# Mutating a minibinder against Filimonas FlgN

Target, the FlgN protein from Filimonas or a domain of it: MGSLLSIDVDQLQQESDRWKKKLELLLLENAVLKNRLAEVVNASHATVPFLETAEEYQNRFMQKDDIINLMRQDITEFDKLLAQSLHHNKDMMRAIVQRQRRLRKELSLLESTFKNLKGQFNQLL

Starting binder, 84 residues long: MPAELTAEDIKKIVEYAAERLGSSPDEANEVLEEVLESGESDLQKAMPLMARLFRKRNPDLSIVEIFEALKEAQERAIEEEEEE

The two are predicted to dock like this:
Amino acid sequence: MGSLLSIDVDQLQQESDRWKKKLELLLLENAVLKNRLAEVVNASHATVPFLETAEEYQNRFMQKDDIINLMRQDITEFDKLLAQSLHHNKDMMRAIVQRQRRLRKELSLLESTFKNLKGQFNQLL
Amino acid sequence: MPAELTAEDIKKIVEYAAERLGSSPDEANEVLEEVLESGESDLQKAMPLMARLFRKRNPDLSIVEIFEALKEAQERAIEEEEEE
């Protein structure tokens, strides 16, 4: 427990910076998938079942953009907490560390679900 | 579910999502009121708005799980319409 009281704020900020870069890359990768879907739809003499499937994937990709952007807002709020150095007492630092652990878990879940979506889409092609 | 949501559609989705997420009835009503006050009825815009409002009131809930709950709530609302 004593080690939490000497938490390296710089390490917390470095992980936050990595998360922001990772989310930016996921947004770019998702944009590539959406463009690929549009190309496939434009290149086909599309049947109704295919168009329904394509619409479902488009909705799933747009949902991923929404999740990513909401997570970016959460990380921005986390950065504000880190910047309030004048008020970092024991209880505040414990809350910050707990929030970081939760954000790390959420980013891991996002990466896993995004990888699965991409895999399913590639199998469709 | 149509791309435009009625107030009843919004109410069903918020209530079903709150049930899945373990949110209180008072919290569900607050989310509902804010969505209706926004005037947003487009499904593609209303769903992320609902997610943001649930996240705001429940900062410990996972964003991914909130979106999954909303998707399940939408599917449940569609099923009820088809049973009528």

The site lay on a helical surface of the target, where hydrophobic I67, L70, M71 and L109 sat among charged D66, D74, R102 and E106. The binder met it with helix 3, helix 4 and the loop between them. All structures and binding effects described here were computed, and none was tested by experiment. Each variant was made from, and compared with, the best design so far, called the parent.

## 1. I63S and F67Y

Together, I63S and F67Y were predicted to stabilize the complex. In helix 4, I63 had contacted target I67, L70, M71 and E106, whereas serine kept L70 and hydrogen-bonded to target D74. Tyrosine preserved the ring at position 67 and added a hydrogen bond to target D66. Pairing hydroxyls with these carboxylates plausibly helped, but the binder also shifted, and neither mutation could be credited alone. This variant became the parent.

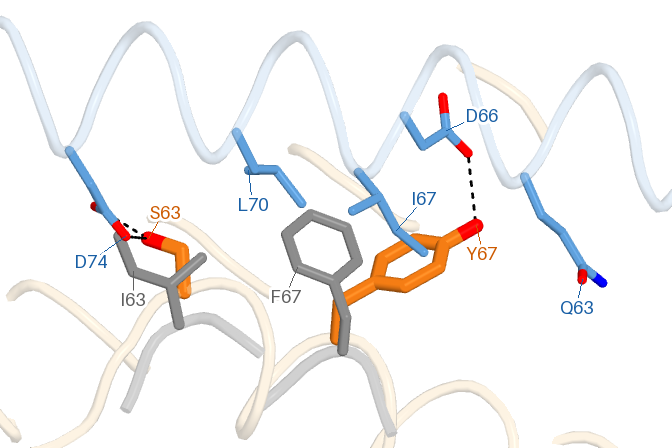
I63S and F67Y, with the old binder laid onto the new pose, showing old side chains in gray, new ones in orange and target Q63, D66, I67, L70 and D74 in blue. Here and below, any dashes link polar atoms that lie close in one sampled model; some don't hold up in repeat predictions, and the text doesn't count them.

## 2. L61I and E68R

L61I with E68R gave a predicted loss. Loop residue L61 had grazed target R102, and E68 in helix 4 had grazed target I67; neither replacement held a contact. Hydrogen bonds from binder P59 to target R99 and from binder S62 to target E106 also disappeared, suggesting a disturbed loop. The parent was kept.

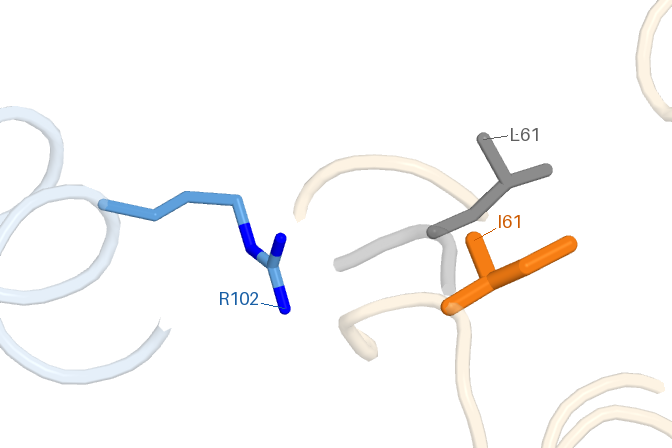
L61I beside target R102.

## 3. S62D and S63V

Predicted affinity decreased sharply with S62D and S63V. The two serines, where the loop entered helix 4, had hydrogen-bonded to target E106 and D74, respectively. The variant could not be placed reliably, so its contacts were unknown. Aspartate may have repelled E106, and valine had no hydroxyl to offer D74. Both mutations were dropped.

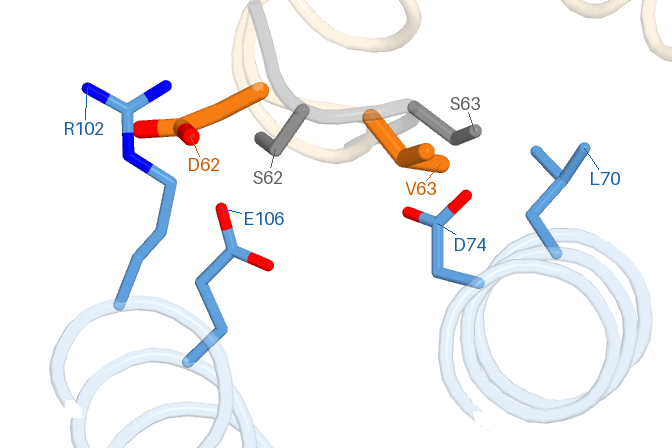
S62D and S63V laid onto the parent's pose, with target L70, D74, R102 and E106.

## 4. P48F and K71H

P48F and K71H were predicted to destabilize the complex. P48 in helix 3 had rested against target D66, while K71 in helix 4 had only brushed target Q63. Phenylalanine may have been too bulky, but no dependable binding arrangement emerged, leaving the cause uncertain. The parent stood.

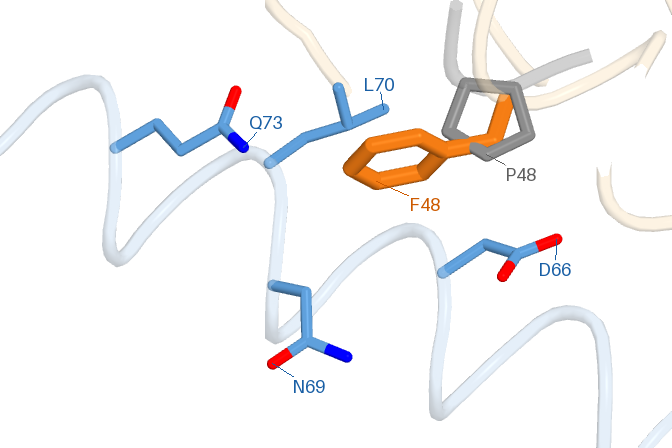
P48F with target D66, N69, L70 and Q73.

## 5. R20I and K71L

Combining R20I with K71L produced a large predicted gain. Position 20, in helix 1, had no lasting target contact before or after. L71 settled against target Q63, which lysine had scarcely reached. An uncharged, helix-favoring side chain may have suited this edge of the site, although an indirect contribution from R20I could not be excluded. Both mutations were carried forward.

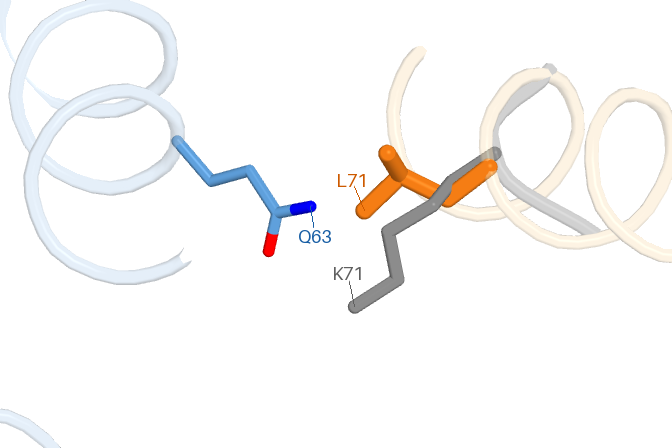
K71L beside target Q63.

## 6. V64Y

Predicted affinity increased with V64Y. In helix 4, valine had contacted target M71 and E106, while tyrosine lay against target I67, E106 and L109. The larger ring probably covered the hydrophobic surface more fully. Elsewhere, binder Q44 gained contact with target M62, and binder R52 eased away from target Q73. This variant became the parent.

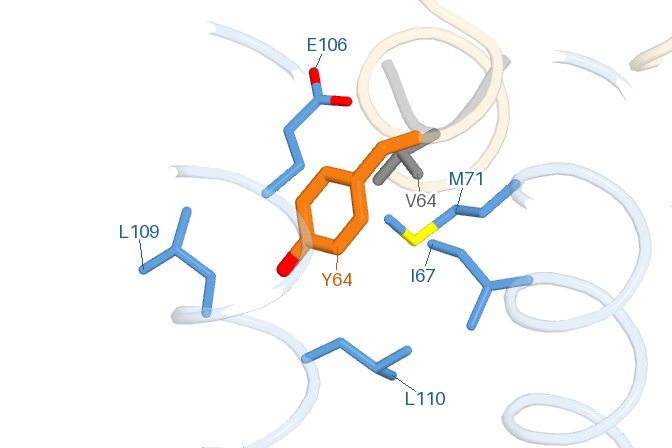
V64Y among target I67, M71, E106, L109 and L110.

## 7. Q44R and P48V

Q44R with P48V left predicted affinity essentially unchanged. In helix 3, R44 kept the contact with target M62 and formed a salt bridge to target D66, which V48 touched as proline had. However, binder Y67 lost its hydrogen bond to D66, and both it and binder L71 lost contact with target Q63. These changes may have cancelled out, and the parent was retained.

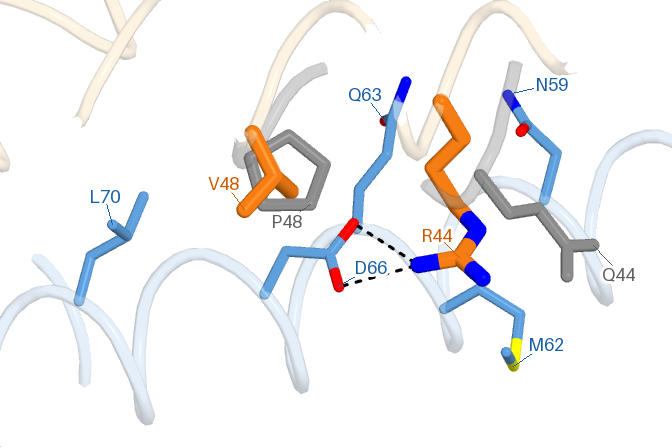
Q44R and P48V with target N59, M62, Q63, D66 and L70.

## 8. S41T

S41T was predicted to be neutral. Neither side chain engaged the target from this loop position, so the added methyl group presumably had little to act on. The mutation was not adopted.

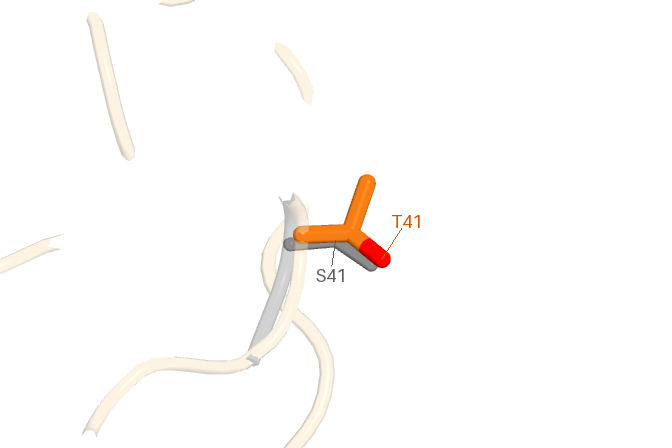
S41T, with no target residue near enough to draw.

## 9. Q44R

On its own, Q44R brought neither a predicted gain nor a loss. Arginine stayed against target M62 and added a hydrogen bond to target N59. Such peripheral bonds compete with water, which may explain the lack of benefit. The parent kept Q44.

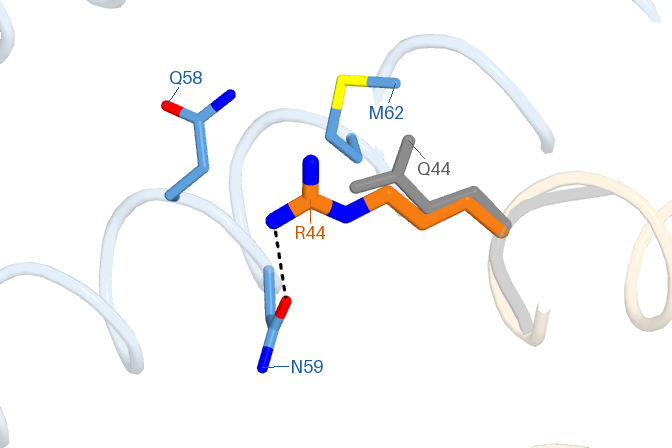
Q44R with target Q58, N59 and M62.

## 10. Y67Q

Y67Q was predicted to destabilize the complex greatly. Tyrosine had spanned target Q63, D66, I67 and L70 while hydrogen-bonding to D66. Glutamine only contacted I67 and bonded to the backbone of Q63. Although some contacts formed elsewhere, binder R55 lost its salt bridge to target E77, and binder S62 its hydrogen bond to target E106. The ring thus appeared to anchor the wider interface, and Y67 stayed.

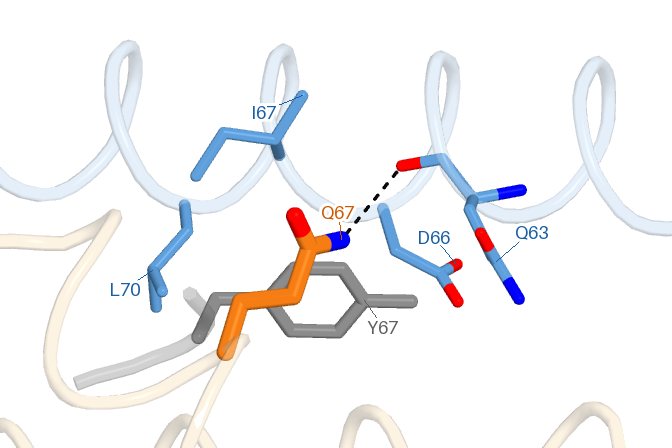
Y67Q with target Q63, D66, I67 and L70.

## 11. L71P

L71P caused a large predicted loss. Leucine had leaned on target Q63, but the proline variant had no trustworthy bound model. Proline lacks the amide hydrogen needed for helical hydrogen bonding, so it probably distorted helix 4, which carried much of the interface. The parent was kept.

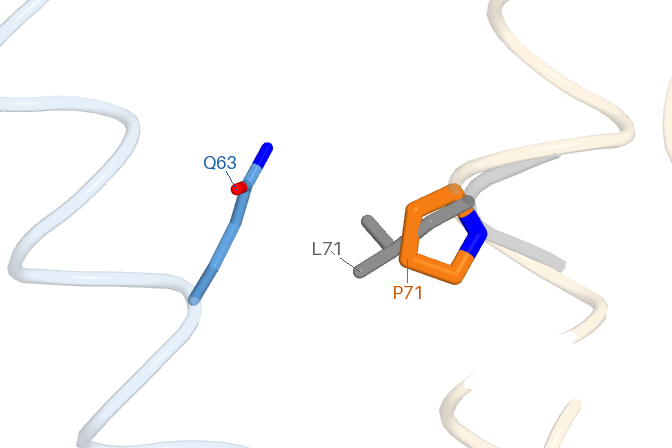
L71P laid onto the parent's pose, beside target Q63.

## 12. Q44R and A77V

With Q44R and A77V, predicted affinity stayed about level. Arginine contacted target M62 just as glutamine had, and position 77 in helix 4 remained out of steady contact. The interface seemed to have gained nothing, and neither mutation was carried forward.

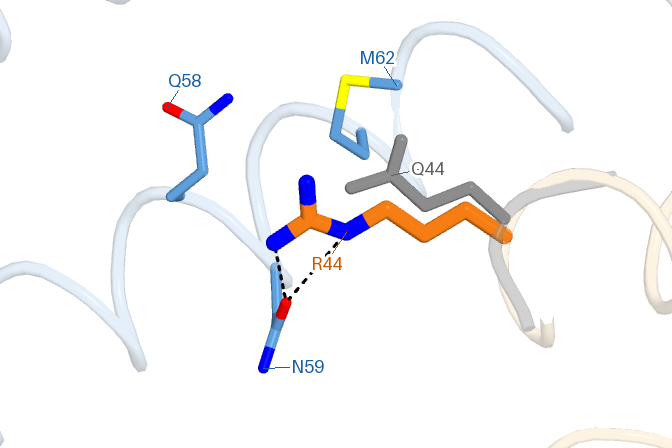
Q44R near target Q58, N59 and M62.

## 13. L61V and S62A

L61V and S62A decreased predicted affinity steeply. Position 61 lost its faint contact with target R102. A62 still touched target E106, but gave up serine's hydrogen bond to it and the contact with R102. The missing hydroxyl was a likely cause, though valine might also have altered the loop. The variant was discarded.

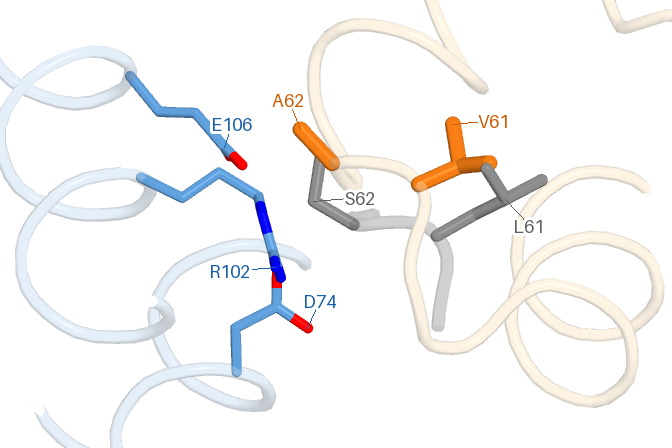
L61V and S62A with target D74, R102 and E106.

## 14. S63I and E65R

S63I with E65R led to a large predicted loss. The restored isoleucine contacted target L70, M71 and E106 but forfeited the hydrogen bonding to target D74. In the same helix, R65 lost glutamate's marginal contact with E106, and elsewhere binder R55 lost its salt bridge to target E77. Extra hydrophobic contact apparently could not replace these polar interactions, though the share due to E65R was unresolved. The parent stood.

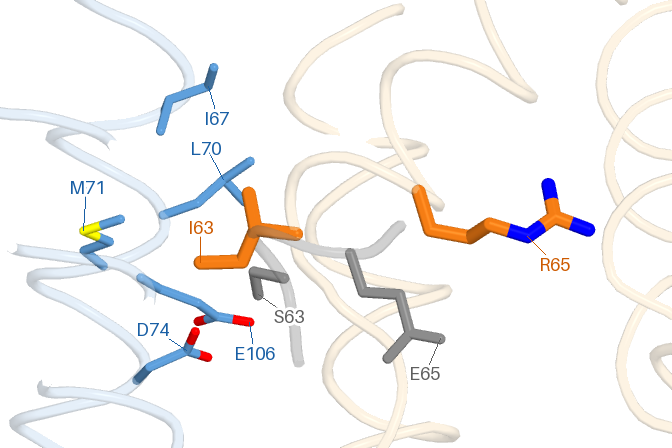
S63I and E65R with target I67, L70, M71, D74 and E106.

## 15. R52E and D60Q

R52E and D60Q made no appreciable difference to predicted affinity. Position 52 in helix 3 only skimmed target L70 and Q73, whichever charge it carried. In the loop, Q60 lost the backbone hydrogen bond to target R102, suggesting that this bond was dispensable. Neither mutation was adopted.

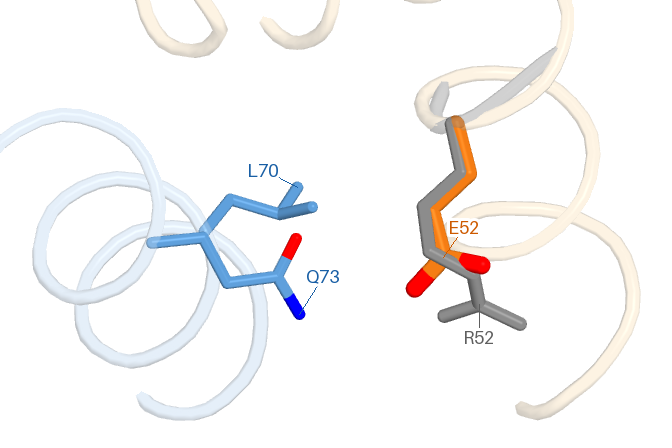
R52E beside target L70 and Q73.

## 16. P48H

P48H was predicted to destabilize the complex. Histidine lay against target L70 instead of D66, while binder Q44 gained a hydrogen bond to D66. Since the valine-containing variant had been tolerated and the phenylalanine-containing one had not, position 48 seemed to suit compact side chains. Proline was retained.

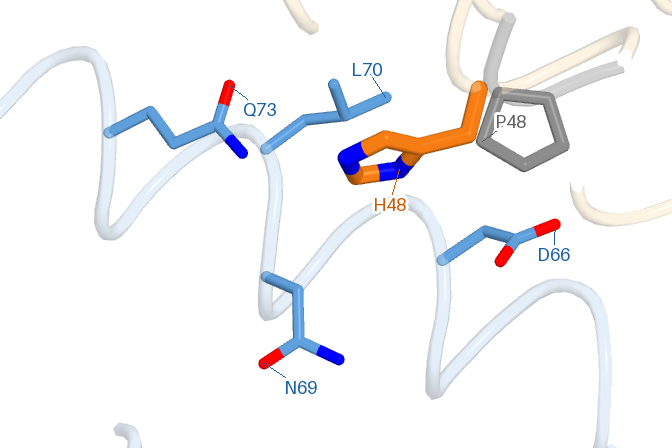
P48H with target D66, N69, L70 and Q73.

## 17. E79A

Predicted affinity held steady with E79A. Neither residue at this helix 4 position made a persistent target contact. In the loop, binder P59 gained a backbone hydrogen bond to target R99 and binder S62 lost contact with target R102, with no evident net effect. The parent was unchanged.

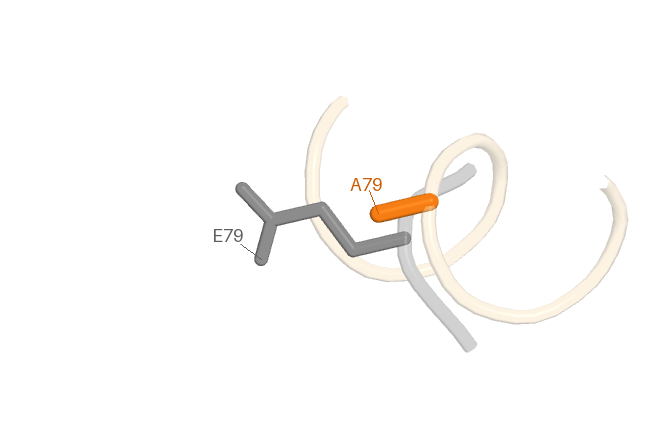
E79A, with no target residue within drawing distance.

## 18. R55K

R55K resulted in a predicted loss. From helix 3, arginine had formed salt bridges with target D74 and E77, despite the nearby positive charge of target R99. Lysine kept only the bridge to D74, probably because its amino group could not span both carboxylates as the broad guanidinium group had. R55 was kept.

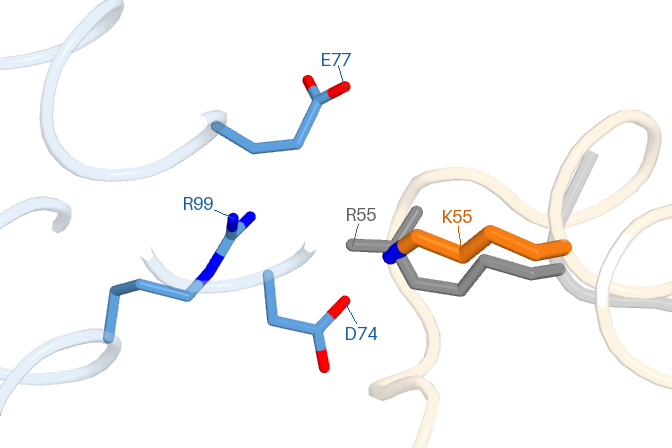
R55K with target D74, E77 and R99.

## The resulting design

The best design overall was variant 6: MPAELTAEDIKKIVEYAAEILGSSPDEANEVLEEVLESGESDLQKAMPLMARLFRKRNPDLSSYEIYEALLEAQERAIEEEEEE

It carried R20I, I63S, V64Y, F67Y and K71L. Its interface was modeled with confidence, and its predicted gain over the starting binder was large.

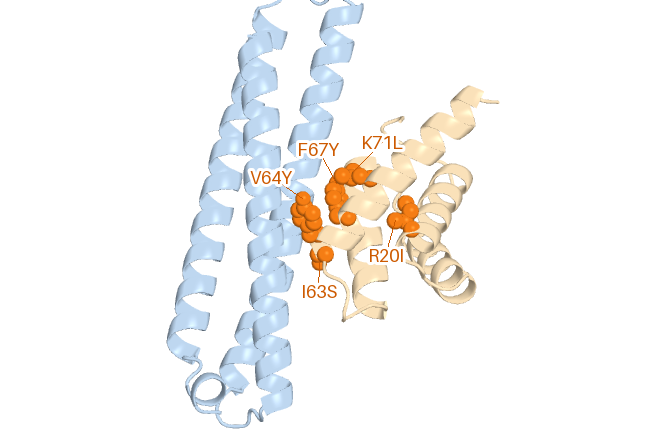
The whole final complex, with the target in pale blue, the binder in pale orange and side chains that differ from the start as orange spheres.

## What this target wanted from a binder

The predictions favored aromatic side chains on binder helix 4, with Y64 against target I67 and L109, and Y67 covering target I67 and L70 while bonding to D66. Binder L71 extended this surface to target Q63. The target's other acidic residues were best met by small hydroxyl side chains and an arginine: binder S62 with E106, binder S63 with D74, and binder R55 with D74 and E77. The evidence for both serines, and for leucine over lysine at position 71, came from paired mutations.

The predictions disfavored bulky rings at binder position 48, proline at 71, loss of the ring at 67, lysine at 55 and replacement of either serine. The changes tried at binder positions 41, 44, 52, 60, 77 and 79 made little difference. Overall, the models favored an intact helix that laid rings on the hydrophobic patch, with polar partners for the carboxylates around it.